The binder covered a helical face of a plant protein from the importin beta family, a group of armadillo-like proteins known for nuclear transport. Leucines, isoleucines and aromatic rings formed the middle of this face, with amides and acidic side chains around them. All structures were modelled, and each gain or loss in binding described here was calculated, never measured.

Target sequence: MLAIGALTYATGPDFAKYMPDFYKYLEMGLQNFEEYQVCAVTVGVVGDICRALDEKVLPWCDGSMTQLLKDLSSNQLHRSVKPPIFSCFGDISLAIGENFEKYLMYAMPMLQSAAELSSHTSGADDEMIEYTNLLRNGILEAYSGIFQGFKNSPKTQLLIPYAPYILQFLDLIYMEKDM

Starting binder: RRRRRRQRLAILMRAFRIVMDLADVLGIGLDDFDDYDYIQEEIVEFIYDDDDDDDDDDDDDDDDEEEEDRRYRRAIRFLLKLARALLKRRAKRA

Here is the predicted structure of the unmutated complex.
């Protein structure tokens, strides 16, 4: 899987012609909960593909978003995969722009839930605190990518009802004792 | 410990960017808000303190950590105040 990330970097947009044959391996990697490091690497490869293909990645987004949302909802997936998944939502939105609209109703509640879960670090050990900060950074990357993905579109107005989520997230970060 | 400091800096920079993006989405200019200047100053101070504290002196670690936490929380507080002000201004336009 790591070699494929390097290949997408080297080939750029030309990687699109390999997607019909490659997509099933992406899906298998995203479903590999037992080898969670493979799953995490696969999430990174999806982001690499989005950056290389831009809007050409669109045909693969319904399947990819469906699986990423299933991963976030799973009790069986190692928590370390979740921050990269949120970053990947941002990568997808930057690539497909306003076409991310149909995913907002699923992605935004997941981001809010993750923000609320990240607020319980009082008394946590160092490893949990560092994980919480990784999760916070992943959530912020998702919001930034989503907002910037819509920036040149009249559909930017669809983001306004979600503005309170950002306020609530900042409030949770501020109110929480660190370490 | 340096990993946690880098994570906090990343959070501040990303949070600042998303508040700026929020202002754009809401159609509100940031130049009218005093808190915007304070946020920039706090982020700059956080960055410079990190650069100034890179020596090998381990004896002051607890005091440095408490001061870093205060600066981090102050910067987040200013970002939160700015975000609240943006939402208030948007709500009054109804």
């Amino acid at each position: 899987m790591l070699a494929i990330g390097a290949l997408t970097y080297a080939t750029g947009p030309d990687f699109a012609k390999y997607m019909p044959d490659f997509y099933k391996y992406l899906e298998m990697g995203l479903q590999n909960f037992e080898e969670y490091q493979v799953c995490a690497v696969t999430v990174g490869v999806v982001g690499d593909i989005c950056r290389a293909l831009d809007e050409k990645v669109l045909p693969w987004c319904d399947g990819s978003m469906t699986q990423l949302l299933k991963d976030l909802s799973s009790n069986q997936l190692h928590r370390s995969v979740k921050p990269p998944i949120f970053s990947c939502f941002g990568d997808i939105s930057l690539a497909i722009g306003e076409n991310f609209e149909k995913y907002l109703m699923y992605a935004m509640p997941m981001l809010q839930s993750a923000a609320e879960l990240s607020s319980h670090t009082s008394g946590a050990d160092d490893e949990m605190i560092e994980y919480t900060n990784l999760l916070r950074n992943g959530i912020l990357e998702a919001y930034s990518g989503i907002f910037q993905g819509f920036k040149n579109s009249p559909k930017t107005q669809l983001l306004i009802p979600y503005a309170p989520y950002i306020l609530q997230f900042l409030d949770l970060i501020y109110m929480e004792k660190d370490m | 410990r340096r990993r946690r400091r880098r994570q906090r800096l990343a959070i501040l920079m990303r949070a600042f960017r998303i508040v700026m993006d929020l202002a754009d989405v809401l159609g509100i200019g940031l130049d009218d808000f005093d808190d915007y200047d304070y946020i920039q100053e706090e982020i700059v101070e956080f960055i410079y303190d990190d650069d100034d504290d890179d020596d090998d002196d381990d004896d002051d670690d607890d005091d440095d950590e408490e001061e870093e936490d205060r600066r981090y929380r102050r910067a987040i507080r200013f970002l939160l105040k700015l975000a609240r002000a943006l939402l208030k201004r948007r709500a009054k336009r109804a």

The binder lay against the target with its first and third helices. Below, residues numbered under 100 belong to the binder and those above 100 to the target. Each variant was compared with the parent, the best design up to that point.

The first variant combined I11M, R14N and D24N in the first helix. Ile11 had packed against the target's Asn133, Arg136 and Leu140, with a hydrogen bond from its backbone to Asn137. Arg14 had formed a hydrogen bond to Asn137 and a salt bridge to Glu141, and Asp24 had paired with Lys151. Computed binding went down sharply. Met11 lost the backbone bond, neither asparagine could keep a salt bridge, and the binder's Arg4 came away from Asp126 and Ile129. These losses may have added up along the helix, but their shares could not be separated.

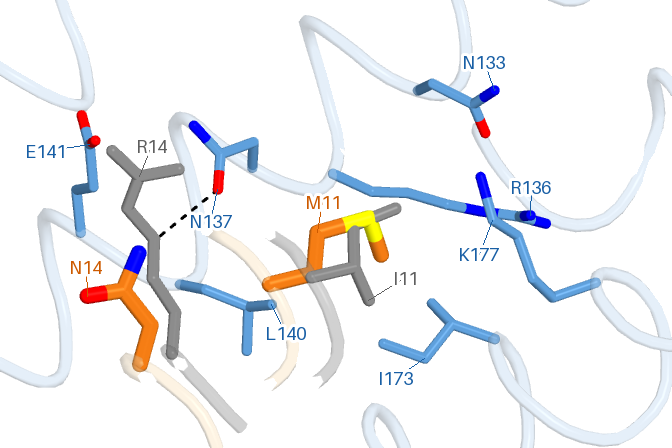
I11M and R14N near the target's Asn133, Asn137, Leu140 and Glu141, with old side chains in gray, new ones in orange and target residues in blue. Throughout, dashed lines are the polar contacts of just the one model drawn; the text counts only contacts that most of the models share.

R77L, L80K and R90H altered the third helix. Arg77 had rested on Tyr174, Leu80 had lain among Leu167, Leu170, Asp171 and Tyr174, and Arg90 had grazed Ile160. Predicted binding was about the same, so the parent stayed. Leu77 still met Tyr174, and His90 packed against Ile160. Lys80 gave up Leu167 but formed a salt bridge with Asp171. Lysine's carbon chain can do some of a leucine's packing while its tip reaches an acid, which may explain the even trade.

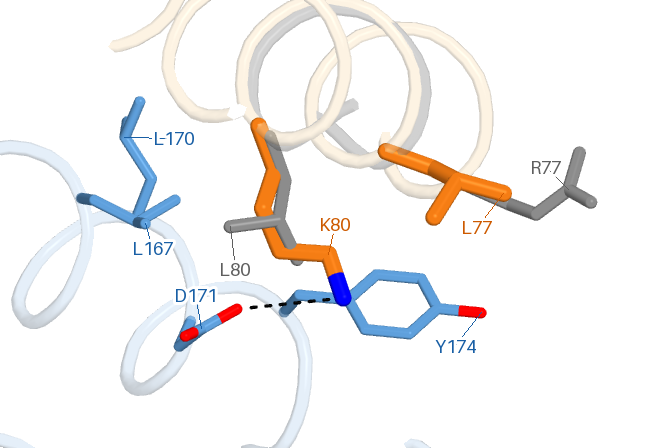
L80K and R77L beside the target's Leu167, Leu170, Asp171 and Tyr174.

Next came R4N, R14Y and E65W. Arg4 had paired with Asp126 and touched Ile129, Arg14 had engaged Asn137, Leu140 and Glu141, and Glu65 had made no lasting contact. The calculation strongly disfavored this variant. It yielded no reliable bound arrangement, so new contacts could not be read. Removing both arginines from beside target acids was a possible cause, although the tryptophan could also have contributed.

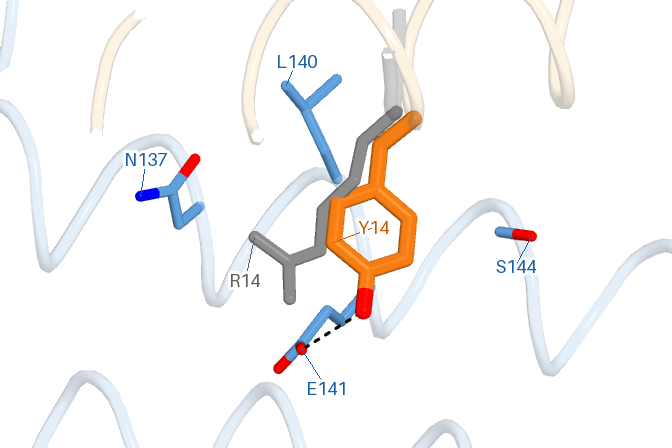
R14Y with the target's Asn137, Leu140, Glu141 and Ser144.

Another variant joined R14N to I18A and A91I. Arg14 had bridged to Glu141, Ile18 had sat among Tyr143, Ser144, Phe147 and Ile166, and Ala91 had been clear of the target. Computed binding hardly moved, and the parent was kept. Asn14 retained the bond to Asn137 and the packing on Leu140 and Glu141, Ala18 only brushed its neighbors, and Ile91 made no stable contact. The Glu141 salt bridge thus appeared dispensable here, suggesting that R14N alone did not explain the first variant's drop.

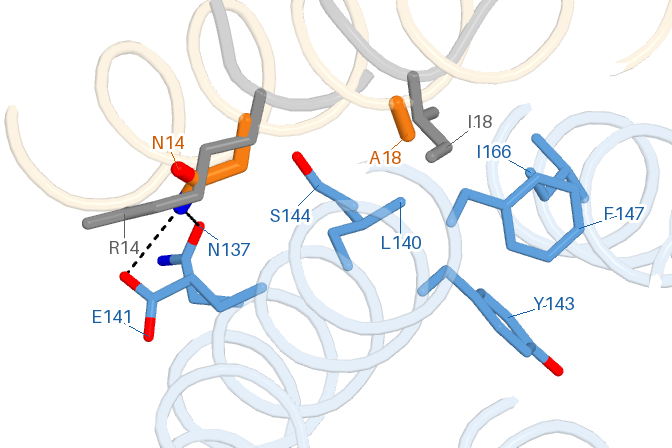
R14N and I18A with the target's Asn137, Leu140, Glu141, Tyr143, Ser144, Phe147 and Ile166.

Q7H, R14A and R84F were then tried together. Gln7 had hydrogen-bonded to Asn133 and the backbone of Glu130, Arg14 had held Asn137 and Glu141, and Arg84 had lain on Leu167 while pairing with Asp171. This variant was predicted to bind far worse, and its placement on the target was uncertain. A histidine ring may not reproduce the reach of a glutamine amide, and neither alanine nor phenylalanine has a polar side chain, so both helices may have lost polar anchors.

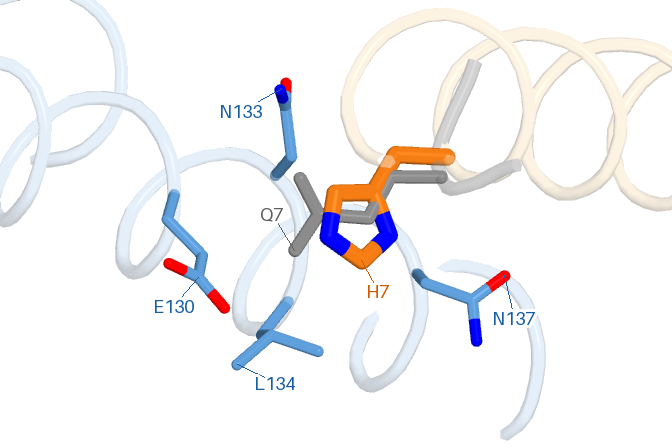
Q7H beside the target's Glu130, Asn133, Leu134 and Asn137.

The following variant carried I11N, D21F and R84Y. Ile11 had packed on Asn133, Arg136 and Leu140, Asp21 had touched Phe147 and bonded to Gln148, and Arg84 had paired with Asp171. Computed binding fell steeply, with no trustworthy model of the complex. Putting a polar amide against Leu140 and aromatic rings in place of charged partners plausibly mismatched the surface, but the failure could not be localized.

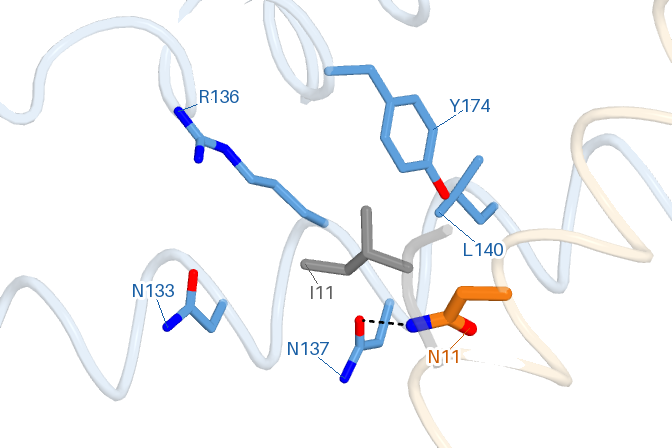
I11N with the target's Asn133, Arg136, Asn137, Leu140 and Tyr174.

R3Y, R14W and V25L spanned the first helix. Arg3 had formed a salt bridge with Glu130, Arg14 had bonded to Asn137 and Glu141, and Val25 had met Phe147 and Ile160. The variant was disfavored by the calculation. Tyr3 and Trp14 packed on the acids without pairing with them, and Leu25 added Leu159. Both Trp14 and the backbone of Ile11 lacked the earlier hydrogen bonds to Asn137, so the extra packing may have failed to repay the lost polar contacts.

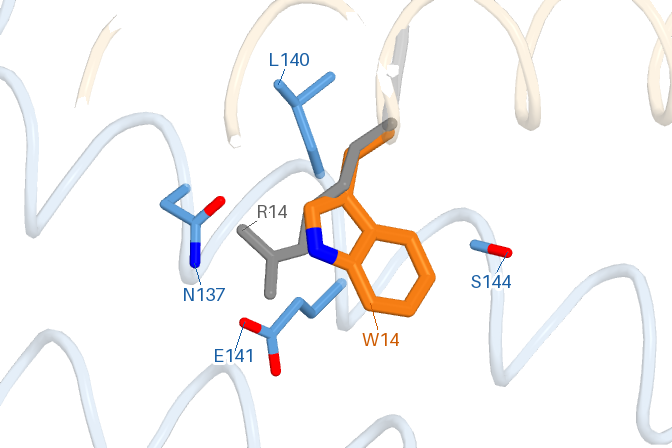
R14W against the target's Asn137, Leu140, Glu141 and Ser144.

R4I, I18V and L87V involved both helices. Arg4 had contacted Asp126 and Ile129, Ile18 had packed among Tyr143, Ser144, Phe147 and Ile166, and Leu87 had touched Leu167. The variant was predicted to bind better and became the parent, carrying all three replacements forward. Ile4 lay against Asp126, Ile129 and Glu130, Val18 exchanged Phe147 for Leu140, and Val87 kept Leu167. The binder's Asp21 also gained a hydrogen bond to Ser144. Compact branched side chains may have let the helices seat more closely, though no replacement could be credited individually.

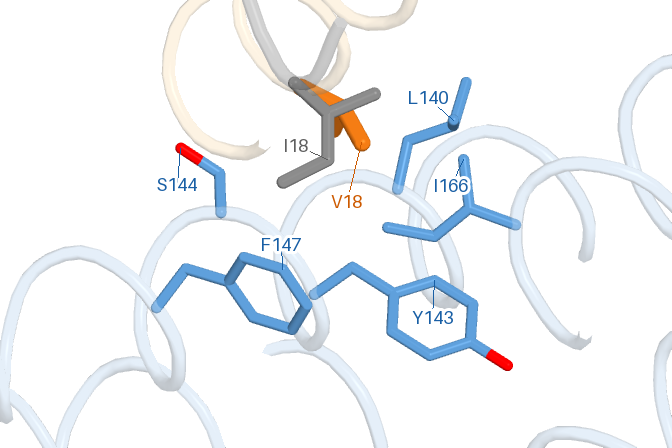
I18V among the target's Leu140, Tyr143, Ser144, Phe147 and Ile166.

On this parent, R14K, D21E and V25I were tested. Arg14 had bonded to Asn137 and Glu141, Asp21 to Ser144 and Gln148, and Val25 had packed on Phe147, Thr156, Leu159 and Ile160. The calculation showed no clear preference, and the replacements were set aside. Each new residue kept its predecessor's partners, probably because charge or hydrophobic character was conserved, although the backbones of Gln7 and Ile11 lost their bonds to Asn137.

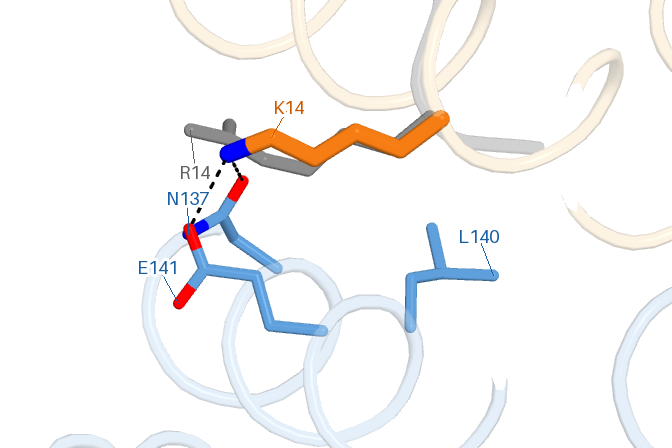
R14K with the target's Asn137, Leu140 and Glu141.

The next set was I4E, V18Y and L80K. Ile4 had touched Asp126, Ile129 and Glu130, Val18 had nestled among Leu140, Tyr143, Ser144 and Ile166, and Leu80 had met Leu167, Leu170 and Asp171. Computed binding dropped greatly, and no dependable complex emerged. Since L80K had been tolerated earlier, the likelier causes were a glutamate placed between target acids and a tyrosine crowding a site that had accepted smaller side chains.

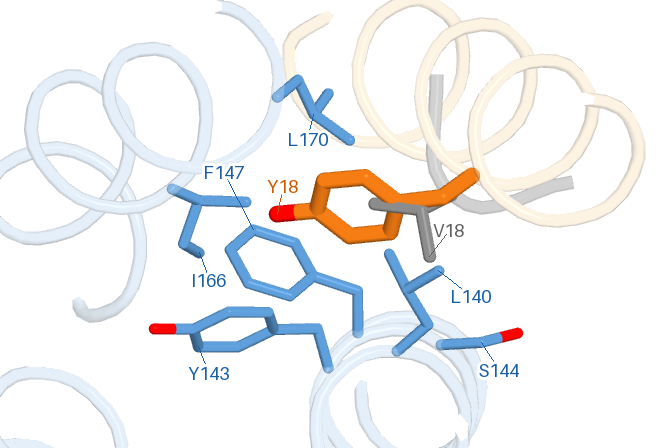
V18Y with the target's Leu140, Tyr143, Ser144, Phe147, Ile166 and Leu170.

Q7S, I11G and R17S followed. Gln7 had bonded to Glu130 and Asn133, Ile11 had packed on Asn133, Arg136 and Leu140, and Arg17 had only skimmed Ser144 and Gln148. The variant was heavily disfavored by the calculation. The binder shifted, bringing Gly11, Leu12 and Ala15 to Tyr174 and drawing Ile4 off Ile129 and Glu130. Ser7 bonded to Asn137, while Ser17 remained marginal. The side chains removed at 7 and 11 had probably helped to position the helix, and glycine also tends to destabilize helices.

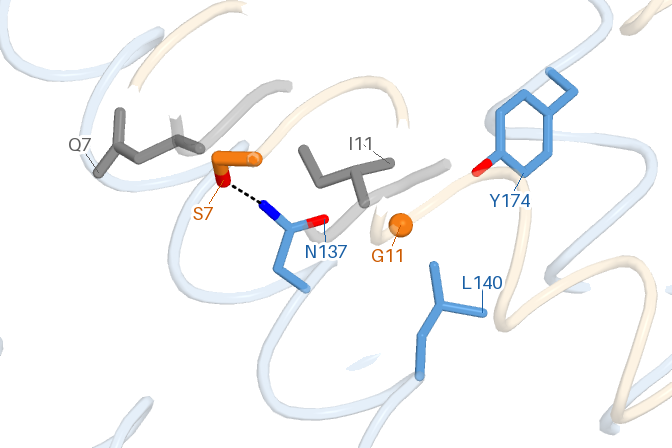
Q7S and I11G near the target's Asn137, Leu140 and Tyr174, with the old binder superimposed on the new pose.

A further variant brought together Q7M, R8Q and R73L. Gln7 had hydrogen-bonded to Glu130, Asn133 and Asn137, Arg8 had lightly touched Asn133, and Arg73 had leaned on Tyr174. It was predicted to bind worse. Met7 packed on Glu130, Asn133 and Leu134 but made no hydrogen bonds, Gln8 had no consistent partner, and Leu73 kept Tyr174. The clearest loss was at position 7, suggesting that glutamine's amide mattered as well as its length.

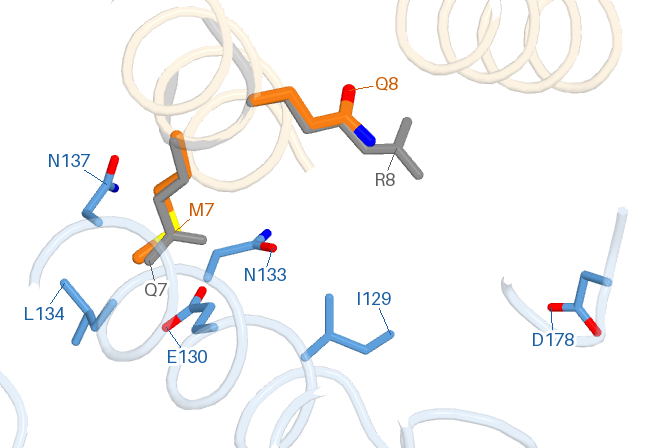
Q7M and R8Q with the target's Ile129, Glu130, Asn133, Leu134, Asn137 and Asp178.

R3E, R73H and F78Y came next. Arg3 had paired with Glu130, Arg73 had rested on Tyr174, and Phe78 had not engaged the target. Computed binding went up, and all three replacements passed into the new parent. His73 kept Tyr174 and added hydrogen bonds to Glu176 and the backbone of Lys177, while the binder's Arg8 gained a salt bridge to Glu176. Glu3 merely packed on Glu130, Tyr78 stayed out of contact, and Gln7 lost its bond to Asn133. The new bonds around Glu176 were the likeliest source of the gain, though R73H was never tested alone.

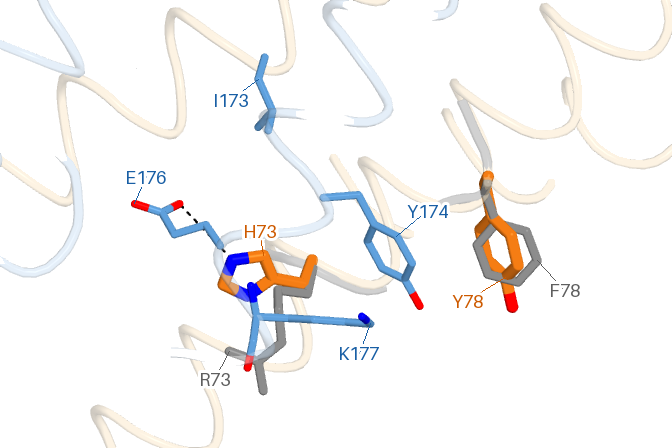
R73H and F78Y with the target's Ile173, Tyr174, Glu176 and Lys177.

D21S, Y72R and L80E were applied to that parent. Asp21 had bonded to Ser144 and Gln148, Tyr72 had just reached Arg136, Ile173 and Glu176, and Leu80 had packed on Leu167, Leu170 and Asp171. Predicted binding was much weaker, and the parent stood. Ser21 touched Phe147 without either hydrogen bond, and Arg72 found no steady partner. Glu80 left the leucines for Met175 and sat close to Asp171. Repulsion from that acid would fit the earlier tolerance of lysine here, although the losses at 21 may also have counted.

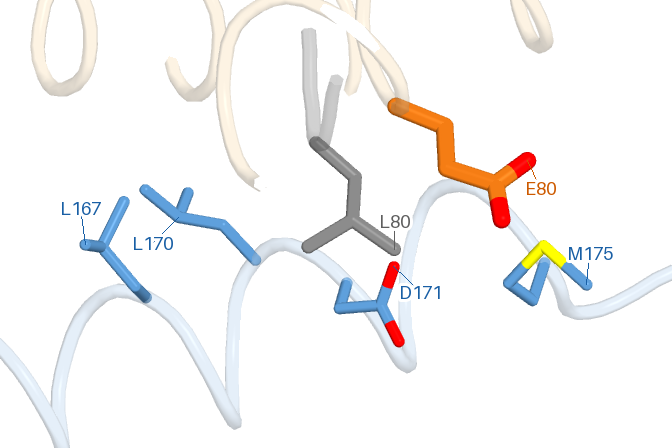
L80E near the target's Leu167, Leu170, Asp171 and Met175.

Another variant combined D21E, R77Y and A83H. Asp21 had bonded to Ser144 and Gln148, Arg77 had packed on Tyr174, and Ala83 had been at the edge of contact with Leu167 and Leu170. The calculation disfavored it by a wide margin. Glu21 kept both bonds, but Tyr77 lost Tyr174. His83 pressed against Leu167, Leu170, Asp171 and Tyr174, bonding to Asp171, and the binder moved, loosening its hold on Ile129 and Glu130. Because D21E had been tolerated before, histidine's bulk in the alanine's place was a plausible cause, possibly together with R77Y.

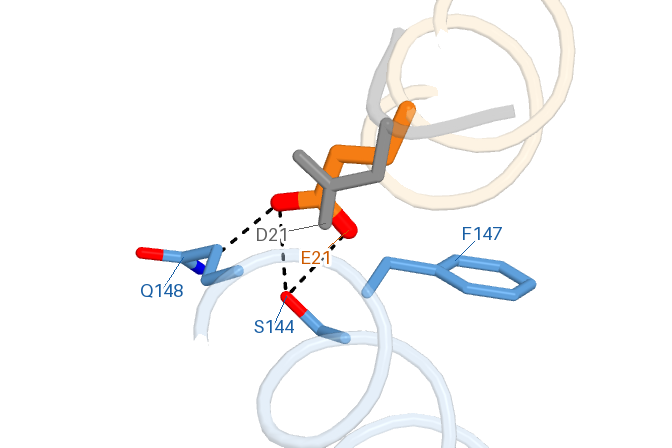
D21E with the target's Ser144, Phe147 and Gln148.

The best design overall carried R3E, R4I, I18V, R73H, F78Y and L87V. It was predicted to bind better than the starting binder, and its interface was modelled with confidence.

Final binder: RREIRRQRLAILMRAFRVVMDLADVLGIGLDDFDDYDYIQEEIVEFIYDDDDDDDDDDDDDDDDEEEEDRRYHRAIRYLLKLARALVKRRAKRA

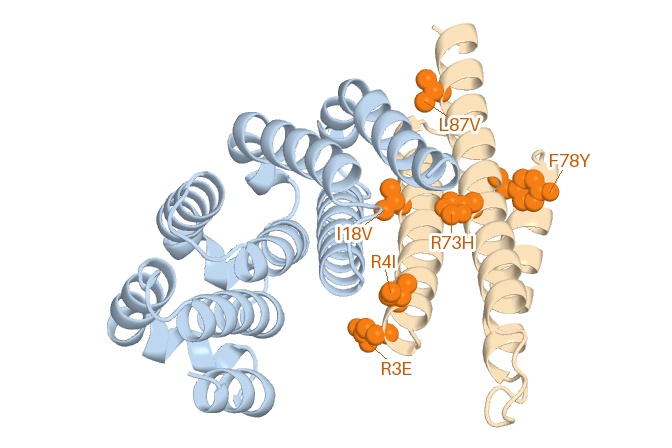
The whole final complex, with the target in pale blue, the binder in pale orange and the side chains that differ from the start as orange spheres.

Since replacements always came in groups, the preferences of this target remain inferences. The predictions favored a hydrophobic core, with binder Ile11 and Val18 around the target's Leu140, Leu22 and Val25 on Phe147, and Ile76, Leu80 and Val87 along the helix bearing Leu167 and Tyr174. Ile4 suited the patch around Ile129. Around the core, they favored Gln7 beside Glu130 and Asn133, a hydrogen-bond partner for Asn137 at 14 (arginine, lysine or asparagine), an acid at 21 for Ser144 and Gln148, His73 at Glu176, and Arg84 at Asp171. The changes to avoid were those seen only in disfavored variants: replacing Gln7 or Ile11, placing an acid at 4 or 80 beside the target's own acids, and introducing bulky rings at 14, 18, 21, 77, 83 or 84.